Mutating a nanobody against Yersinia pestis Syd

The target is protein Syd from Yersinia pestis bv. Antiqua: MDLNISTALRSFTQRYIDLWQQQTGHLPASKELYGVPSPCIVETGEDQVFWQPQAFLPEATLTNIERALEIQLHPDIHDFYTQQYAGDMMADLGNHRFTLLQVWSEDDFIRLQENLIGHLVTQKRLKLSPTLFLATTSSEMTMASLCNVSGNVVLEQFGSDKRTLLASTLSHFLDALRPVLPE

The starting nanobody is: EVQLVESGGGVVQPGGSLRLSCAASGFTLSKYTTYWYRQAAGIERELIASIKPDGSTDYVDSVKGRFTISRDNSENTMYLQMNSLRAEDTGLYYCAKRDKYYRYPPPYNPDGLGVWGQGTLVTVSS

Predicted complex (target, then binder):
């Protein structure tokens, strides 16, 4: 069976929304995104926003990165970051807790591209094989990333070539995530 | 008005120790994740250590076990204790503050952090 990233990401996003509704009675909320404009915002509370995913601009791509760095990005990263506007979503995979990154707005898409470029340029300087970040952890040095060549999803540390396999594909990674409410 | 000022750099022999300070003004240091970066001649700044508001710390492998980041909230100052110094530790050392709403991994994009000090020079030479 050939699962695509769009299906896996929409499924996880729906499970995240369902968890919020089930446990809190409302859509996902974020104090961190309060005051940050986005098409995702449904309601603005006293100190937080309530949000839902929105369709991404169908013509937006990451090809500017490929051109600027003369690199071909793994196709899964294009699908991962251009499927929807959404807030970041917390999830567990086994004993790991991740915050899955998404694009909040058109402005945030510009920042995402700048940060992906910075990530890849730094890895090239350090002579590390290229990865593309997907999720953060509680550690500033540790993230979940897509290996650009293999398409494996790995746990990696900043500046290290030590990488631990999390999933053989991005769709399998997304399917295995369990949504978690932020604390 | 928001400022970070590094101090404590100098010349030291290999195997020696040095303590750097990063004095913050215009904001409460302990409310933000803050970092030490270093820059050797001819290369980009590289992250070496971080400390979160809750006091938890992280280090890159090249300094783990030799460097200790810490914070004194009453003095609004962050420190980097550097032990067992090596020639490759020579460089300009910067402290930086994460923007509260920044969401991307900051270790790979130092320009995204927002507020930087001017740096203090550490030279490790015989």
């Amino acid at each position: 069976m050939d699962l695509n990233i769009s299906t896996a990401l929409r499924s996880f996003t729906q499970r995240y929304i369902d968890l919020w509704q089930q446990q809190t009675g409302h859509l996902p909320a974020s104090k961190e995104l309060y005051g940050v404009p986005s098409p995702c915002i449904v309601e603005t509370g006293e100190d937080q926003v309530f949000w839902q995913p929105q369709a991404f601009l169908p013509e937006a791509t990451l090809t500017n990165i490929e051109r600027a760095l003369e690199i071909q990005l793994h196709p899964d990263i294009h699908d991962f970051y251009t499927q929807q506007y959404a807030g970041d979503m917390m999830a567990d995979l086994g004993n790991h807790r991740f915050t899955l990154l998404q694009v909040w707005s058109e402005d945030d898409f510009i920042r995402l591209q700048e940060n992906l470029i910075g990530h890849l340029v730094t890895q090239k300087r350090l002579k590390l094989s290229p990865t593309l970040f997907l999720a953060t952890t509680s550690s500033e040095m540790t993230m979940a990333s897509l290996c650009n060549v293999s398409g494996n999803v790995v746990l990696e540390q900043f500046g290290s070539d030590k990488r631990t396999l999390l999933a053989s594909t991005l769709s399998h990674f997304l399917d295995a995530l369990r949504p978690v409410l932020p604390e | 008005e928001v400022q970070l000022v590094e101090s404590g750099g100098g010349v030291v022999q290999p195997g020696g120790s040095l303590r750097l300070s990063c004095a913050a003004s215009g904001f409460t240091l302990s409310k933000y994740t803050t970092y030490w970066y270093r820059q050797a001649a001819g290369i980009e700044r590289e992250l070496i250590a971080s400390i979160k508001p809750d006091g938890s710390t992280d280090y890159v492998d090249s300094v783990k076990g030799r460097f200790t980041i810490s914070r004194d909230n009453s003095e609004n100052t962050m420190y980097l204790q550097m032990n067992s110094l090596r020639a490759e530790d020579t460089g300009l050392y910067y402290c930086a503050k994460r923007d509260k709403y920044y969401r991307y991994p900051p270790p790979y994009n130092p320009d995204g952090l927002g507020v930087w000090g001017q740096g203090t020079l550490v030279t490790v030479s015989s």

The site combines a helical face of Syd, from Asp108 to Leu126, with neighboring strands and loops. The nanobody's CDR3 lies against this face and the hydrophobic Phe133, Met143 and Phe158, while CDR1, CDR2 and the framework surround Syd's Glu140 and Met141. Numbering is sequential along each chain, not by antibody convention. All structures and outcomes here are computed, not measured. Each trial modifies the working design, the best so far, and is compared with it.

Trial 1 makes Y101N+P107A+D111L+G114D in CDR3. Tyr101 grazes Syd's Glu32, Pro107 rests on its Phe158, and the other two lack steady partners. The set is expected to improve binding and becomes the working design. Asn101 remains peripheral, Ala107 keeps the Phe158 contact, and Asp114 stays free. Leu111 now lies against Syd's Glu114, plausibly a better neighbor for leucine than for another acid, though no single mutation can be credited.

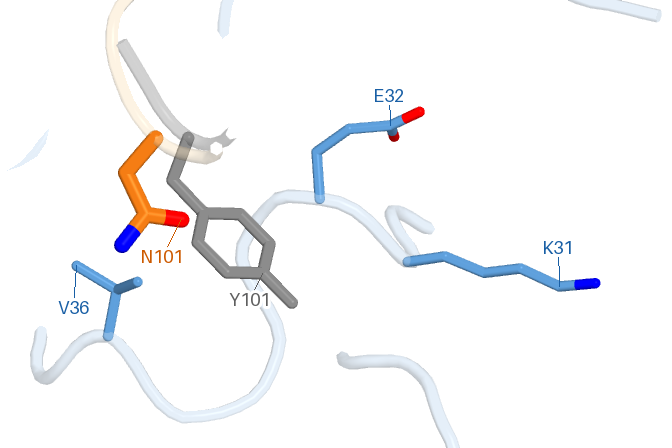
Y101N is shown near Syd's Lys31, Glu32 and Val36, with the old side chain gray, the new one orange and target residues blue. Dashes in these pictures mark polar contacts in a single prediction; the description keeps to bonds found in a majority of the models.

Trial 2 makes K31D+S56K, in CDR1 and CDR2, where neither residue steadily touches Syd. For predicted binding, the pair is inconsequential and is dropped. Asp31 finds no partner and Lys56 only brushes Syd's Ser138 and Ser139, suggesting that both lie too far out to matter.

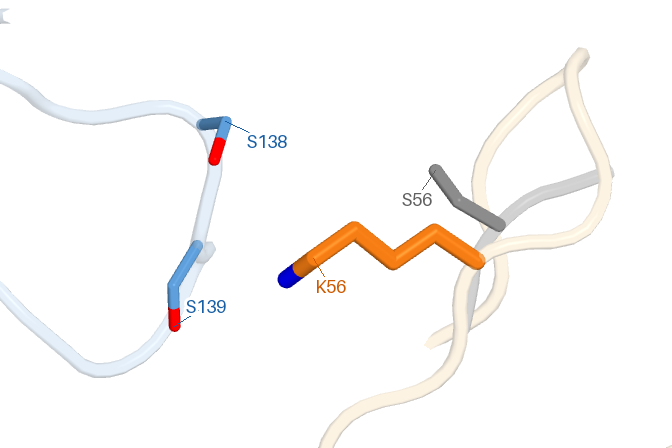
S56K is shown beside Syd's Ser138 and Ser139.

Trial 3 makes K31D+D99K+P106V+D114G. In CDR3, Asp99 skims Syd's Arg111 and Pro106 its Glu140; the other two have no lasting contact. Following these mutations, predicted binding is essentially unaltered, and the working design stands. Val106 still skims Glu140 and the other new residues engage nothing, which may explain why the charge changes are tolerated.

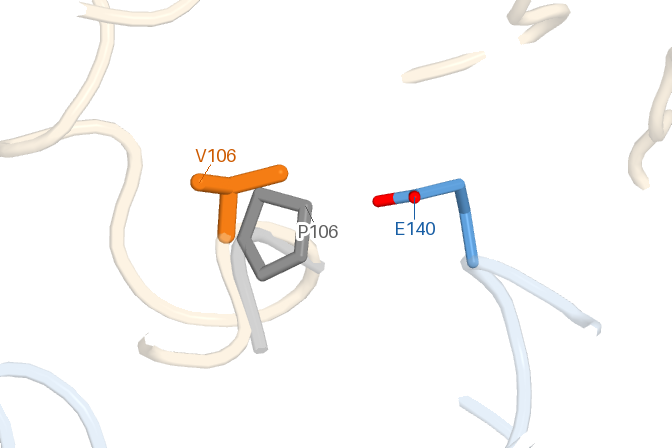
P106V is shown beside Syd's Glu140.

Trial 4 makes K52R+N101Y+P106A+Y108F. CDR2's Lys52 bonds to Syd's Ser138 backbone and pairs with Glu140, while Asn101 and Pro106 touch lightly. Tyr108 nestles between Syd's helix, Met143 and Phe158, hydrogen-bonding to the Gly159 backbone. The set is expected to weaken binding greatly and is discarded. Arg52 lacks the salt bridge and Phe108 has a smaller footprint, although Tyr101 packs more closely and Ala106 still grazes Syd. This trial cannot apportion the damage.

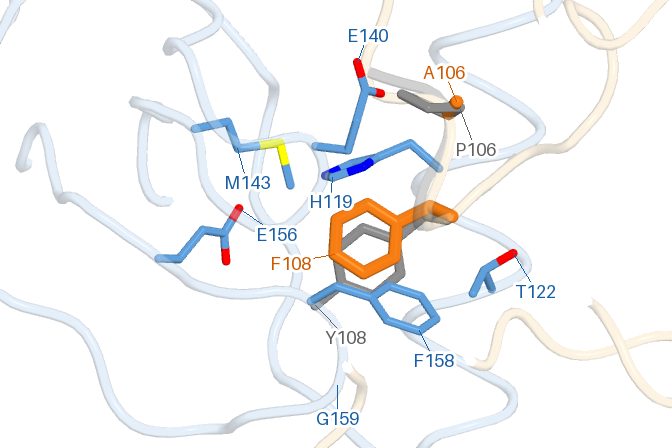
Y108F+P106A is shown with Syd residues including His119, Thr122, Glu140 and Phe158.

Trial 5 makes P106V+P110T in CDR3. Pro106 just reaches Syd's Glu140, and Pro110 has no steady partner. For predicted binding, the pair is beneficial and is carried forward. Neither residue gains a contact, so contacts do not explain the result. Removing the proline rings may let the loop settle more comfortably, but P106V brought no net gain in different company in trial 3.

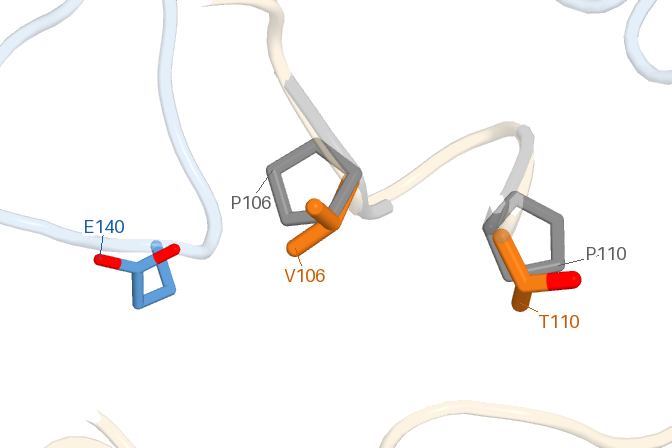
P106V+P110T is shown with Syd's Glu140.

Trial 6 makes P105G+V106R. Pro105 sits on Syd's strand residues Phe133, Thr136 and Met143, while Val106 brushes Glu140. Following these mutations, predicted binding is sharply reduced, and both are rejected. Gly105 trades that packing for a backbone bond to Syd's Asn115, and Arg106 reaches His119, Met143, Phe158 and Glu156. The nanobody's Tyr104 also loses Phe133. The loop probably rearranges, with new polar contacts failing to repay the lost hydrophobic fit.

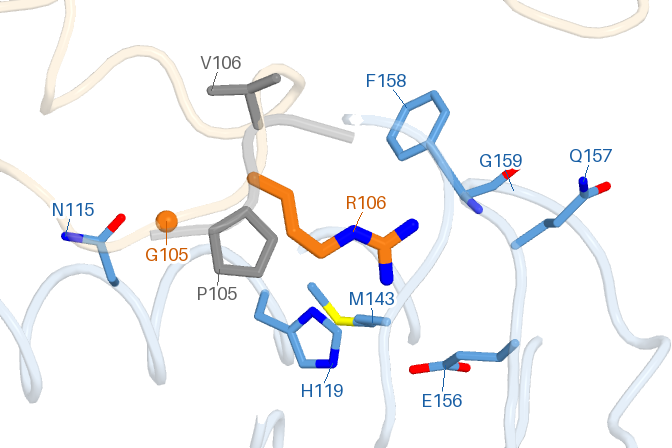
P105G+V106R is shown with Syd residues including Asn115, His119, Met143 and Glu156.

Trial 7 makes N101Y alone, where Asn101 lightly touches Syd's Glu32 and Val36. The mutation is expected to leave binding about as it is and is not kept. Tyr101 leans on Val36, but this peripheral packing appears to add little.

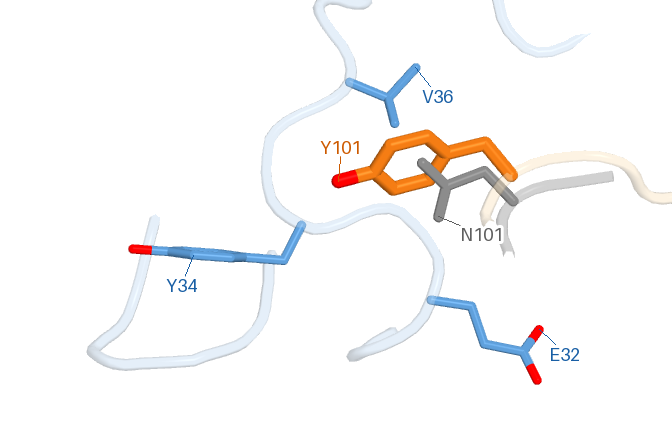
N101Y is shown near Syd's Glu32, Tyr34 and Val36.

Trial 8 makes Y104Q+L111K in CDR3. Tyr104 hydrogen-bonds to Syd's Asp108 and lies against Arg111, Leu112, Asn115 and Phe133; Leu111 touches Syd's Glu114 and Asn115. For predicted binding, the pair is harmful and is dropped. Gln104 keeps some packing and bonds to Asn115 but loses Asp108 and Arg111. Lys111 meets Glu114 without forming a salt bridge. Losing the aromatic side chain is a plausible cause, though losing leucine may contribute.

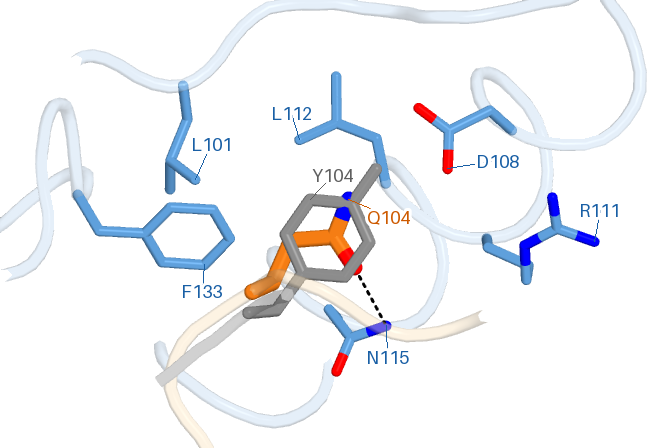
Y104Q is shown among Syd's Leu101, Asp108, Arg111, Leu112, Asn115 and Phe133.

Trial 9 makes Y108F alone, removing the hydroxyl from the tyrosine that bonds to Syd's Gly159 backbone. Following this mutation, predicted binding is practically unaltered, and Tyr108 stays. Phe108 loses that bond but retains most of the packing, so the hydroxyl seems dispensable. With N101Y also neutral alone, trial 4's loss may reflect K52R, P106A or the combination in that earlier loop.

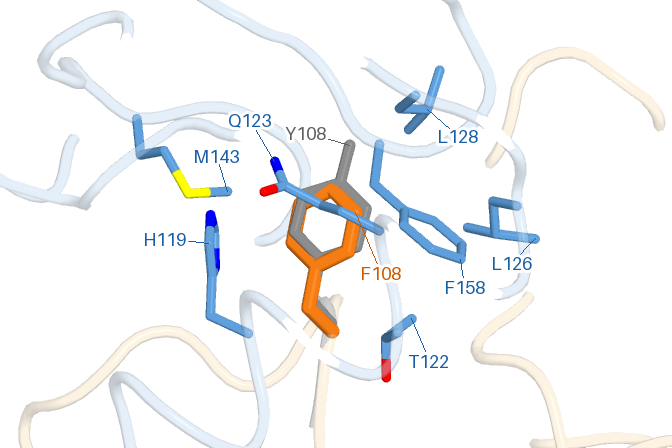
Y108F is shown with Syd residues including His119, Thr122, Leu126 and Phe158.

Trial 10 makes D99E, at a CDR3 position currently without a steady partner. The mutation is expected to improve binding and joins the working design. Glu99 forms a salt bridge with Syd's Arg111, and the nanobody's Tyr102 now packs against that arginine too. The extra methylene probably brings the negative charge within reach.

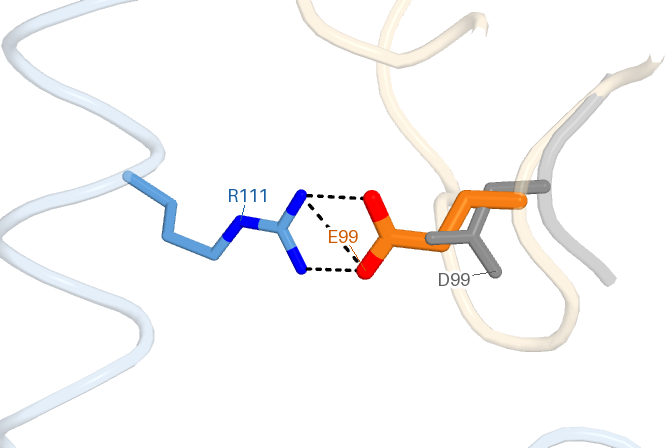
D99E is shown beside Syd's Arg111.

Trial 11 makes K52S+E99K. Lys52 bonds to Syd's Ser138 backbone, and Glu99 pairs with its Arg111. For predicted binding, the pair is inconsequential and is not adopted. Both interactions vanish, while the nanobody's Thr33 and Asp58 gain packing against Syd's Glu140 and Met141, respectively. Those gains may compensate; either way, the salt bridge appears optional and may not fully explain trial 10.

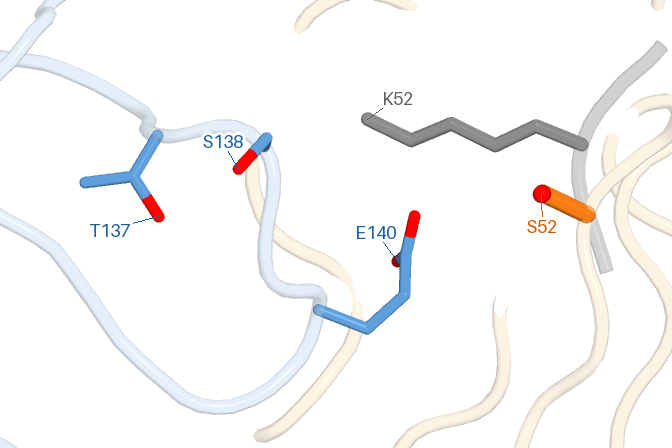
K52S is shown near Syd's Thr137, Ser138 and Glu140.

Trial 12 makes Y59V in CDR2, where Tyr59 grazes Syd's Met141. Following this mutation, predicted binding is much the same, and Tyr59 remains. Val59 grazes Met141 too, suggesting that the ring contributes little, although neighboring Asp58 loses its bonds to Syd's backbone.

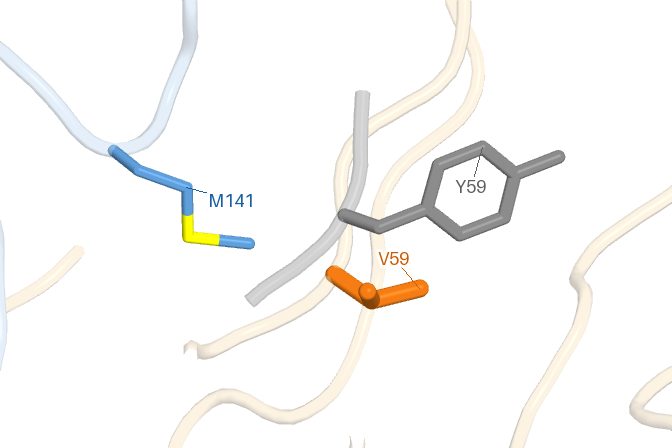
Y59V is shown beside Syd's Met141.

Trial 13 makes Y108R, replacing the ring lodged among Syd's His119, Thr122, Leu126, Met143 and Phe158. The mutation is expected to leave binding roughly as it is and is set aside. Arg108 keeps part of the packing and the backbone bond to Thr122, and pairs with Syd's Glu156. Its long side chain and new salt bridge plausibly make up for the ring.

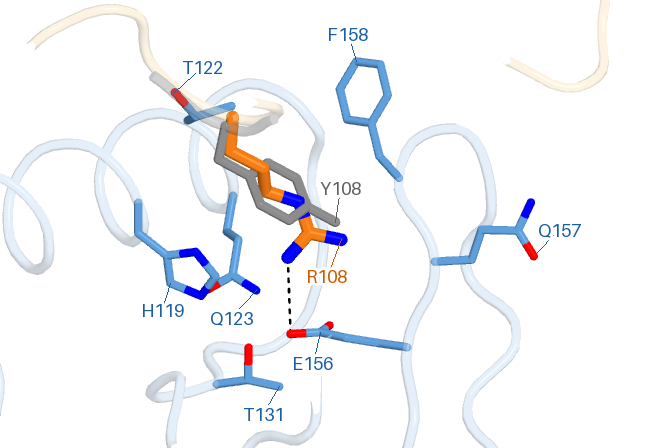
Y108R is shown with Syd residues including His119, Thr122, Glu156 and Phe158.

Trial 14 makes N101Y+V106P+A107P+L111D, restoring starting residues. Asn101 contacts Syd's Glu32 and Val36, Val106 skims its Glu140, Ala107 meets its Phe158, and Leu111 its Glu114. For predicted binding, the set is very harmful and is rejected. Tyr101 gains contacts, and the prolines keep their predecessors' partners. Asp111 bonds to Syd's Arg111 and Asn115 but sits close to Glu114. Charge repulsion and a stiffer loop are likely, inseparable contributors, given that N101Y alone was neutral earlier.

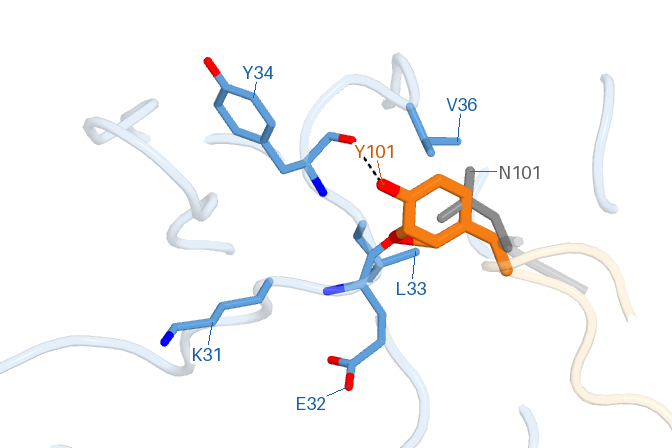
N101Y is shown near Syd's Lys31, Glu32, Leu33, Tyr34 and Val36.

The best design overall comes from trial 10 and carries D99E+Y101N+P106V+P107A+P110T+D111L+G114D. It has a confidently modelled interface and is predicted to bind far better than the start. Its sequence is: EVQLVESGGGVVQPGGSLRLSCAASGFTLSKYTTYWYRQAAGIERELIASIKPDGSTDYVDSVKGRFTISRDNSENTMYLQMNSLRAEDTGLYYCAKREKNYRYPVAYNTLGLDVWGQGTLVTVSS

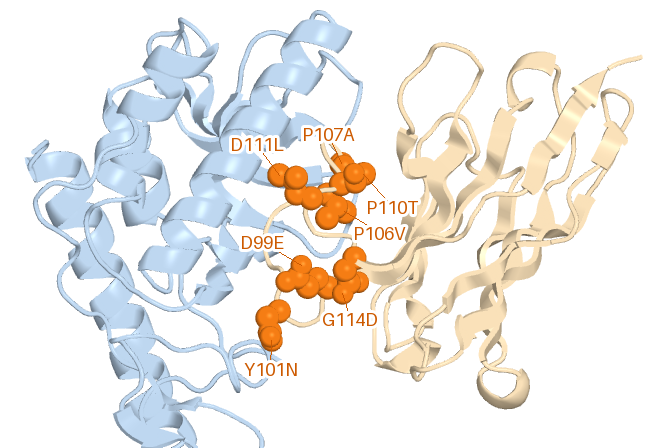
The final complex shows Syd in pale blue and the nanobody in pale orange, with mutated side chains as orange spheres.

The predictions favor a CDR3 that covers Syd's hydrophobic patch, with aromatic Tyr104 against Leu112 and Phe133, compact Pro105 on the strands, and a large side chain at 108, whether tyrosine, phenylalanine or arginine. Around this core, the nanobody's Arg103 pairs with Syd's Asp88 and Asp108, and its Tyr35 and Arg98 hold Syd's Glu140, although no trial tests these three. Glutamate is preferred to aspartate at 99, facing Syd's Arg111, without being essential.

On the evidence of grouped mutations, the predictions also favor leucine at nanobody position 111 and residues other than proline at 106, 107 and 110. They argue against an acid beside Syd's Glu114, and against exchanging the packing of Tyr104 or Pro105 for polar contacts.